Minibinder design against a Paenibacillus MscS domain-containing protein

The target was a mechanosensitive ion channel MscS domain-containing protein from Paenibacillus, possibly a single domain of it.

Target sequence: MCFFFHSRLWARIKQLEVHQALLTERVDMLNARIEQLEAEVRSGIVVNPQLQQFLESKIGQYISISTSSVTVLGTVLAVGTDAVEIRETSGDIVIIPFSQISVVQ

Starting binder sequence: EELSFEVLGNLILRVRRRGGAPPRYEAPPELREVAREIAALLEALAAAEGVPLRGVQYRIEEPEDPERAEANARRIVRYLRGRLERYRREAQ

Folding the sequences together gives this model.
Amino acid sequence: MCFFFHSRLWARIKQLEVHQALLTERVDMLNARIEQLEAEVRSGIVVNPQLQQFLESKIGQYISISTSSVTVLGTVLAVGTDAVEIRETSGDIVIIPFSQISVVQ
Amino acid sequence: EELSFEVLGNLILRVRRRGGAPPRYEAPPELREVAREIAALLEALAAAEGVPLRGVQYRIEEPEDPERAEANARRIVRYLRGRLERYRREAQ
Repeated sequence: MCFFFHSRLWARIKQLEVHQALLTERVDMLNARIEQLEAEVRSGIVVNPQLQQFLESKIGQYISISTSSVTVLGTVLAVGTDAVEIRETSGDIVIIPFSQISVVQ
Repeated sequence: EELSFEVLGNLILRVRRRGGAPPRYEAPPELREVAREIAALLEALAAAEGVPLRGVQYRIEEPEDPERAEANARRIVRYLRGRLERYRREAQ
């Protein structure tokens, strides 16, 4: 390495350093947005505003909710922002996070 | 009378008026902590509604995905807190 740096080479090095810093900042912002979107999906807010509205229209009605492991049959008692409350015919009360719901009939 | 509830895999809080079986799966501390919070919220809701309640027991079944189960349990906590806050607001 020559102890004399060409001014063009030094300028190119500085441009790369600035570009790298900008890219790092954008990656950090994208990661933060991804984490926010993941949190919204877990809460059910982003994935299913239509699901919440549909279930609210079914309060007092008998419906079928399929989840990944079971099917729940019952009357809709209440709907939150990210979960629904069902009364089964047995009298049991079941609270189902929207994130578990695959099909509603 | 006593309520019991079950955390069924990744899935669901089921509340029954009859007691459930004692816990057989030793859940991670995080799930046990959330289950205690759910029990406390169910007791607060019963008290707010004037339902005589002697206690809440619970059972946690082994989940397929413990992180997903914990996230879903926290959604149930959020739901129950919202129910309690709405009740207290509307009762005024």

All structures were predicted, and every binding outcome was computed from their interfaces rather than measured.

Trial 1. With N72H, in the binder's second helix, predicted affinity fell below that of the starting design, the initial reference. N72 had hydrogen-bonded to target S99 and rested against P97 and Q100. The variant could not be placed reliably, so a poor fit of the larger ring is only a possibility.

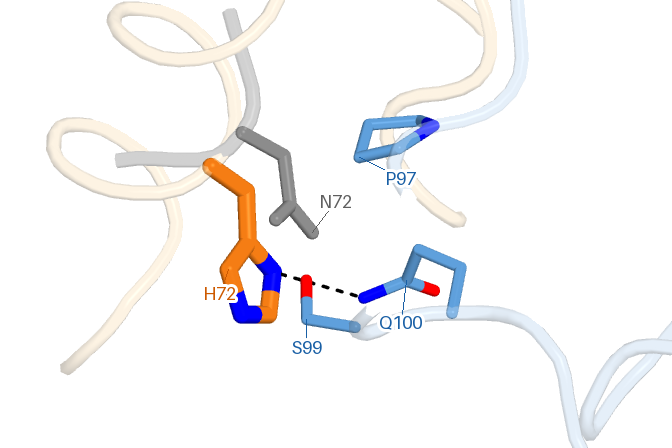
N72H near target P97, S99 and Q100, with the old side chain gray, the new one orange and target residues blue. In every panel, a dashed line is a polar contact in that particular model; only those that persist from model to model count as bonds in the text.

Trial 2. A27G+N72L+Y79W was predicted to bind worse. Binder A27 lay in a loop without stable target contact, whereas Y79, in the second helix, covered target G80, A83, E85 and I95 and hydrogen-bonded to E85. The replacements removed the N72 amide and Y79 hydroxyl, but no dependable pose emerged and their effects could not be separated.

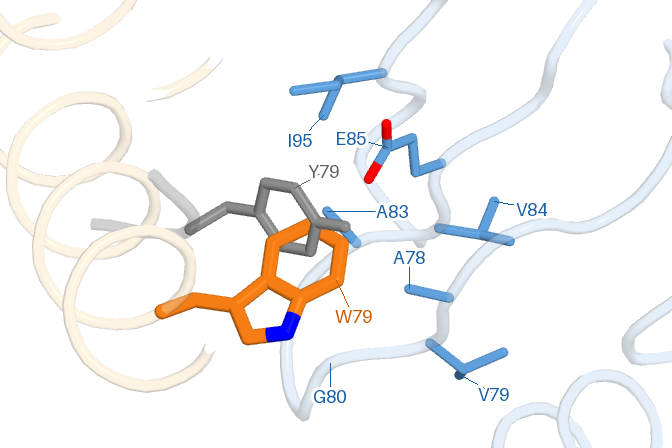
Y79W near target G80, A83, E85 and I95.

Trial 3. L11G+R17P+R68Q greatly improved the modelled interface and became the reference. Binder positions 11, in the second strand, and 17 and 68, in loops, made at most glancing contacts before or after. Nearby, binder N10 gained hydrogen bonds to target S69 and Q100, and I12 gained packing against Q100, which N72 lost; R14 also lost packing against target D92. The strand may have settled more favorably, though no single replacement could be credited.

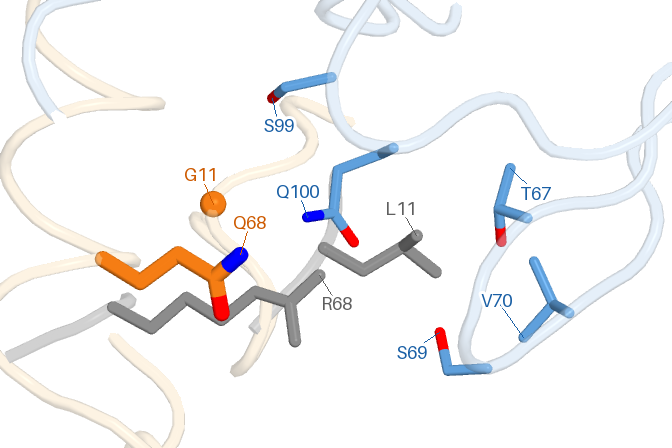
L11G and R68Q near target T67, S69, V70, S99 and Q100.

Trial 4. Predicted affinity decreased with G9A. Neither residue at this binder loop position made lasting target contact, and the only gain was binder P17 against target G91. The contacts did not explain the result, although the loop may need the backbone freedom of glycine.

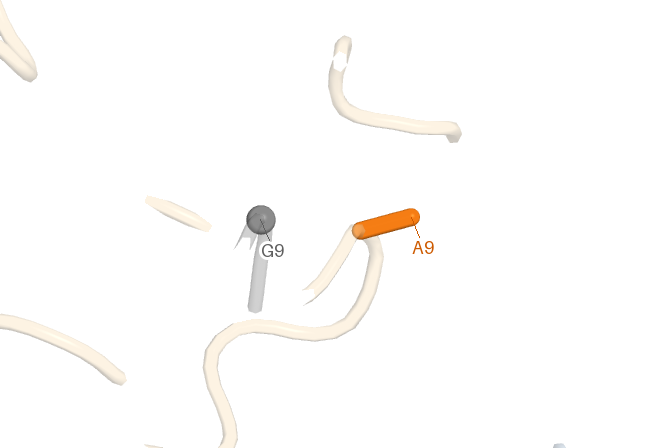
G9A, with no target residue close enough to be drawn.

Trial 5. After L13V+V15L+L80I, the modelled interface deteriorated. Binder strand positions 13 and 15 kept their backbone hydrogen bonds to target I95 and I93, respectively. The shorter V13 no longer packed against I95, while L15 reached both isoleucines and I80, in the second helix, preserved the contact with I95. Lost packing at 13 was a plausible but unisolated cause.

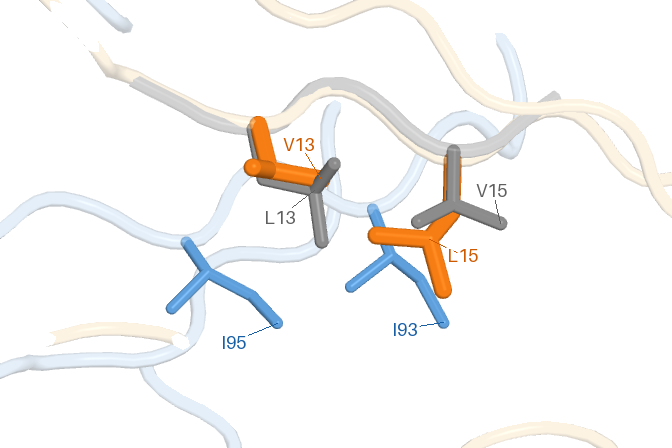
L13V and V15L beside target I93 and I95.

Trial 6. R78F, in the second helix, lowered predicted affinity. Binder R78 had formed a salt bridge with target D82; the uncharged ring instead lay against target Q36, E40 and I45. Binder N10 also lost hydrogen bonds to target S68 and Q100, and R75 lost its packing against D82. The new packing apparently did not compensate.

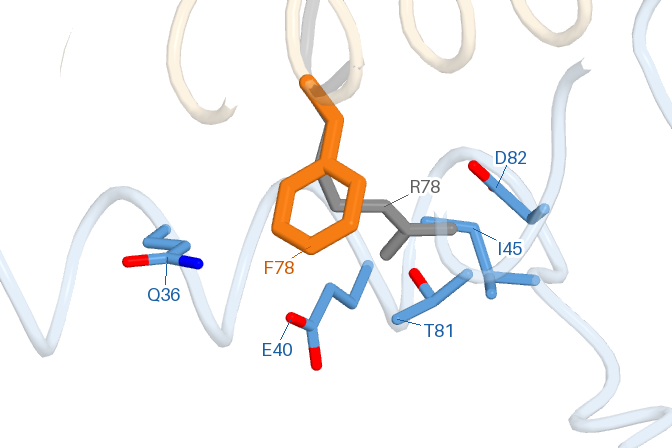
R78F near target Q36, E40, I45 and D82, with the old binder laid onto the new pose.

Trial 7. With V7L, predicted affinity rose sharply, and the variant became the reference. Position 7, in the binder's first strand, had no stable target contact with either side chain. Binder P17 gained packing against target G91, but this had also happened in trial 4. An effect within the binder's own fold was possible, as the contacts did not account for the gain.

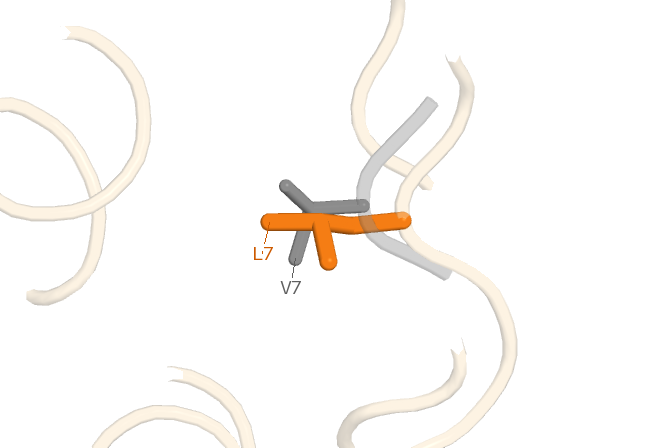
V7L, with no target residue within drawing range.

Trial 8. Y79E was predicted to bind much worse. It exchanged the ring covering target G80, A83 and I95 for a carboxylate, at a position that had hydrogen-bonded to target E85. Lost packing and charge repulsion were likely causes, but there was no reliable pose to check.

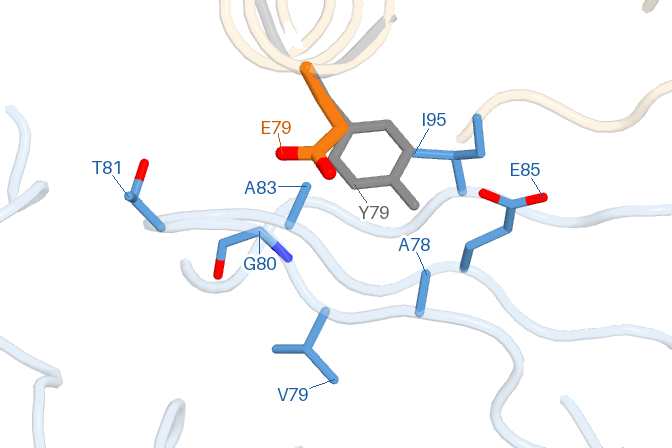
Y79E near target G80, A83, E85 and I95, with the variant laid onto the earlier design's pose.

Trial 9. N10V+R16Y+R75F caused a large fall in predicted affinity. Binder V10 lost the light contact N10 had with target Q100, and Y16, in the second strand, still packed against D92 but could not form a salt bridge. In the second helix, F75 kept target P97 and traded D82 for G44 and I45, while binder N72 lost its contacts with P97 and S99. Several polar interactions thus disappeared together.

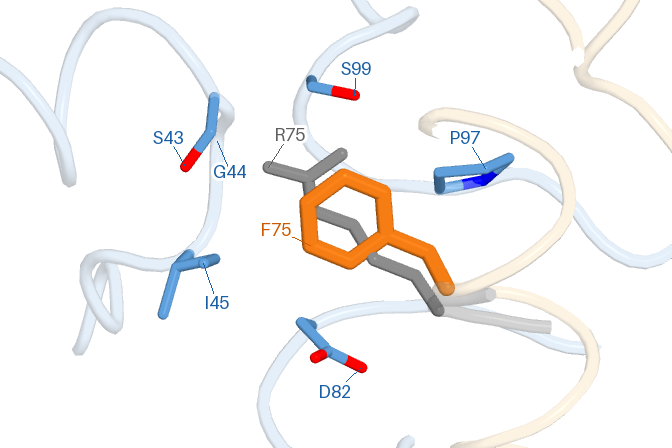
R75F near target G44, I45, D82 and P97.

Trial 10. The modelled interface deteriorated with R75M. Methionine retained the arginine's packing against target D82 and P97 and added S99. Because packing survived, the loss of positive charge near D82 may have been responsible.

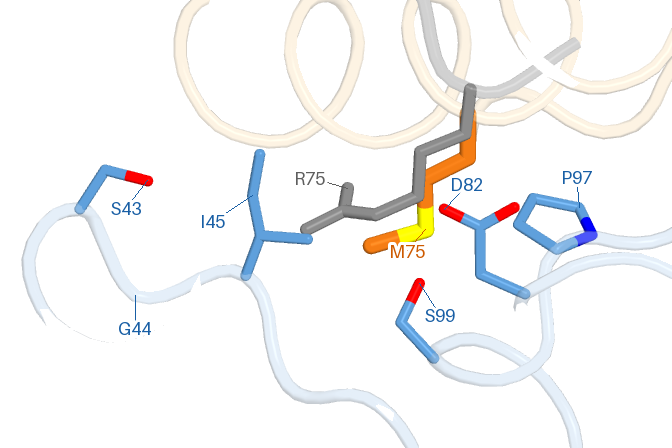
R75M near target D82, P97 and S99.

Trial 11. Predicted affinity decreased steeply with R14E+R75S+R78N. Binder R14, in the second strand, had formed salt bridges with target E88 and D92 and packed against V94; E14 only grazed I93 and V94. S75 kept target P97 but lost D82, position 78 made only light contact before and after, and binder A71 gained target G44. Removing arginines and adding an acid probably suited this acidic surface poorly.

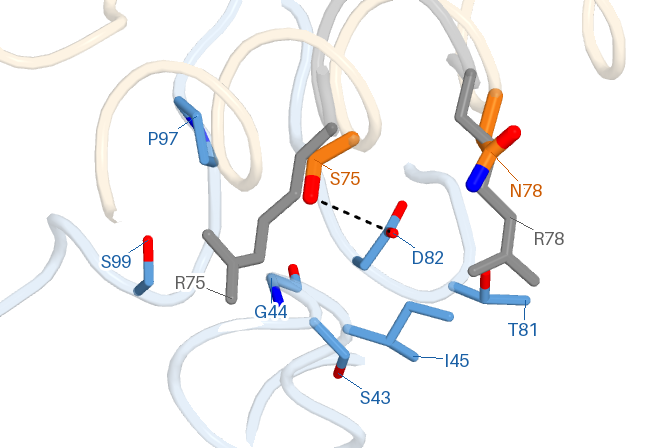
R75S and R78N near target G44, I45, D82 and P97.

Trial 12. I76A, in the second helix, was predicted to bind far worse. Binder I76 had packed against target I95 and P97, whereas alanine only brushed I95. Lost hydrophobic contact may have contributed, but this variant could not distinguish that from effects on the helix itself.

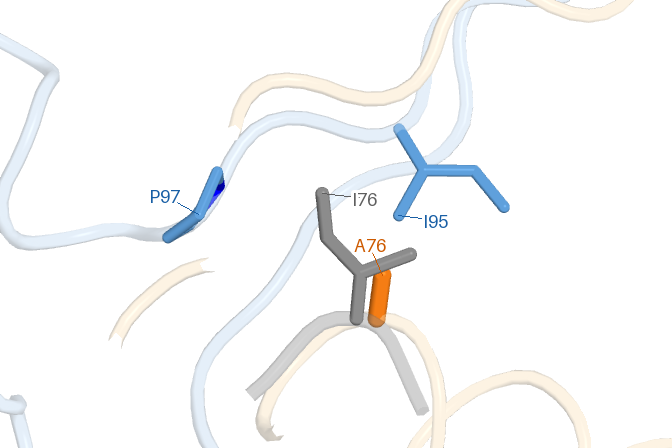
I76A beside target I95 and P97.

Trial 13. The reversion P17R left predicted affinity essentially unchanged, and proline was kept. The binder loop lost its contact with target G91, binder N72 lost those with P97 and S99, and R75 lost D82. These contacts appeared dispensable in this background.

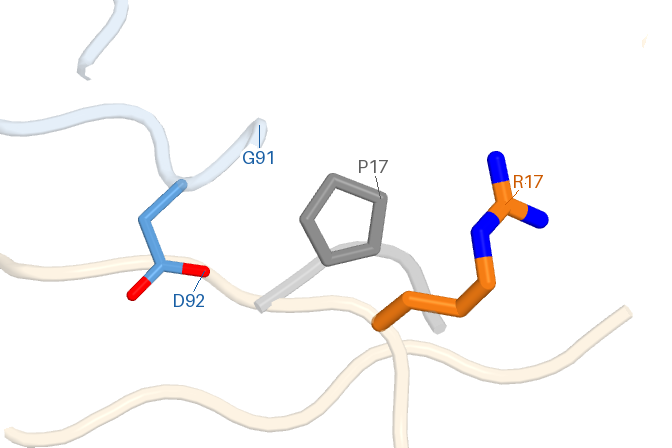
P17R near target G91 and D92.

Trial 14. With L13S+Y79L+R83A, the modelled interface deteriorated severely. Binder S13 kept the backbone hydrogen bond to target I95 but not the packing, L79 retained only I95, and A83, in the second helix, lost the salt bridge to E85. The pose shifted, with binder N72 and I76 leaving target P97 and N72 losing its bond to S99. Strand pairing alone seemed insufficient to hold the original placement.

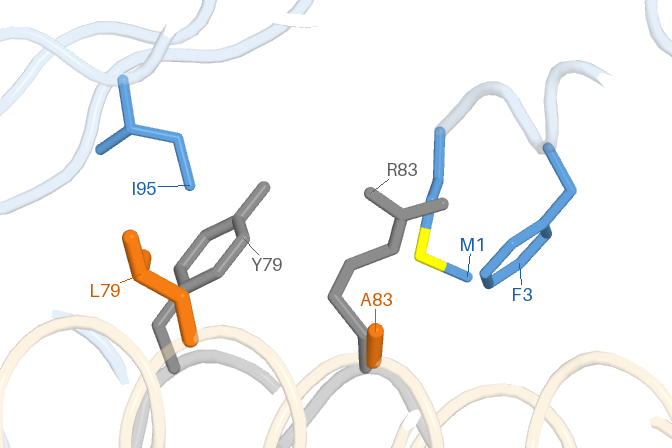
Y79L and R83A with target M1, F3 and I95, the old binder laid onto the new pose.

Trial 15. R16M was predicted to bind about as well as the reference and was not carried forward. Methionine still packed against target D92, without the salt bridge. The charge at 16 therefore seemed unnecessary, perhaps because binder R14 also paired with D92.

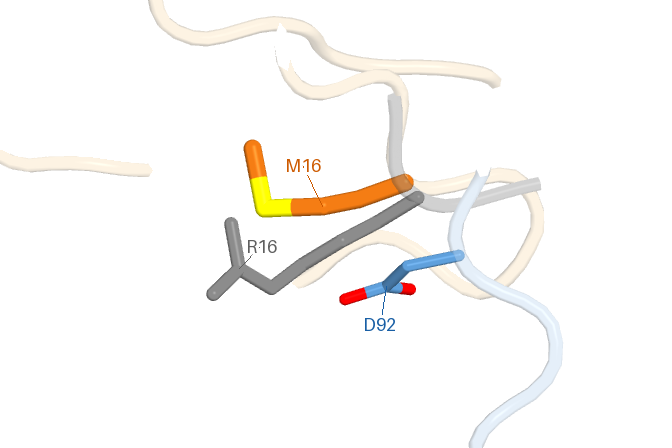
R16M beside target D92.

Trial 16. Predicted affinity fell sharply with L80R. Binder L80 had packed against target I95, and a long, charged side chain probably suited that hydrophobic contact poorly. The variant's placement was too uncertain to confirm this.

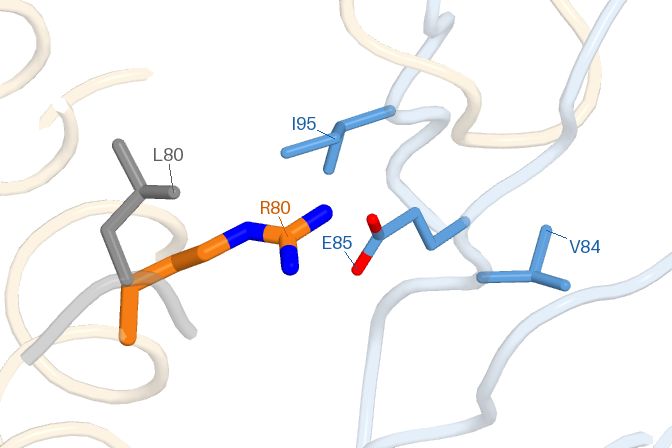
L80R near target V84, E85 and I95, with the variant laid onto the earlier design's pose.

Trial 17. L13Y greatly decreased predicted affinity. Binder L13 had engaged target I95 through both backbone and side chain. A bulky ring may have crowded the paired strands, although no trustworthy pose was obtained.

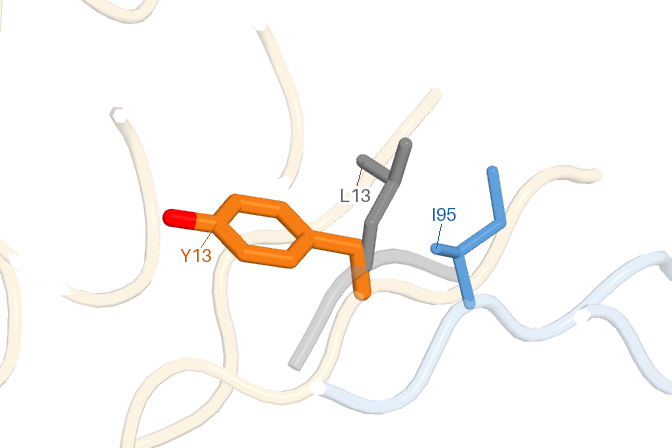
L13Y beside target I95, with the variant laid onto the earlier design's pose.

Trial 18. Predicted affinity increased with I76P, which became the reference. Like alanine in trial 12, proline only brushed target I95 and lost P97. Binder N72 also lost its contacts with P97 and S99, and R75 its packing against D82. The contacts did not explain the gain; proline, which usually disrupts helices, may have altered the local backbone. Lost packing alone thus could not account for the alanine result.

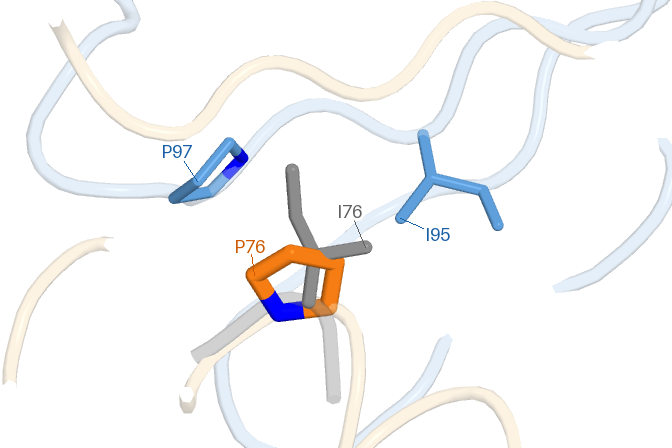
I76P beside target I95 and P97.

Trial 19. L13F+R14N+Q68M was predicted to bind much worse and could not be positioned with confidence. Binder Q68 had no stable target contact. The other replacements put a ring where L13 had met target I95 and removed the charge that paired R14 with E88 and D92. Either could have contributed.

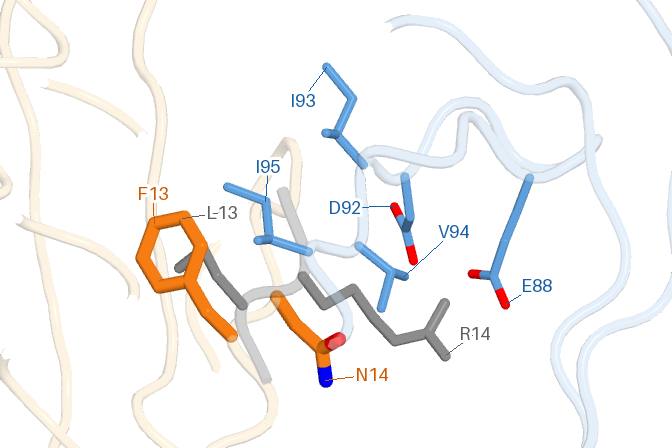
L13F and R14N near target E88, D92, V94 and I95.

The best design was that of trial 18, carrying V7L+L11G+R17P+R68Q+I76P. Its interface was modelled with confidence, and it was predicted to bind far better than the starting design.

Final binder sequence: EELSFELLGNGILRVRPRGGAPPRYEAPPELREVAREIAALLEALAAAEGVPLRGVQYRIEEPEDPEQAEANARRPVRYLRGRLERYRREAQ

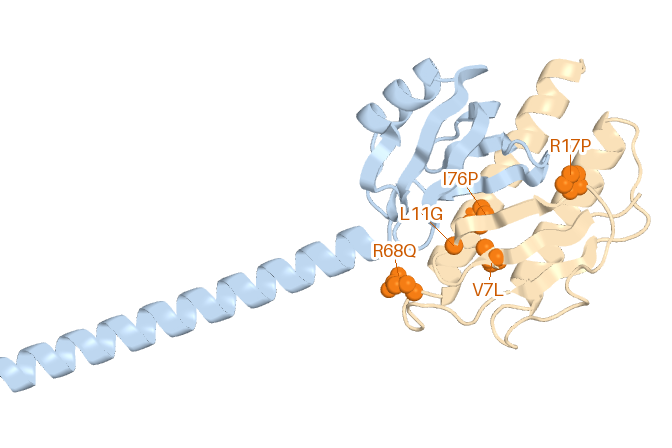
The final complex, with the target pale blue, the binder pale orange and side chains that differ from the start as orange spheres.

The predictions favor a binder strand paired with target I93 and I95 through the backbones of positions 15 and 13, with a helix alongside. Target I95 is best served by leucine at binder positions 13 and 80 and tyrosine at 79, whose hydroxyl also reaches target E85. At the strand's start, binder N10 supplies hydrogen bonds to target S68, S69 and Q100, and I12 packs against T67, I96 and Q100.

Around this core, the models favor binder arginines: R14 at target E88 and D92, R78 at D82, R83 at E85, and R75 against P97 and the G44 backbone. The evidence for R14 and R83 comes only from combined replacements, while positions 16 and 17 tolerated methionine and arginine, respectively. Binder G9, L7 and P76 are preferred for reasons the contacts leave open. The predictions argue against aromatic rings at 13, an acid at 79, arginine at 80, alanine at 76 and hydrophobic replacements at 75 or 78.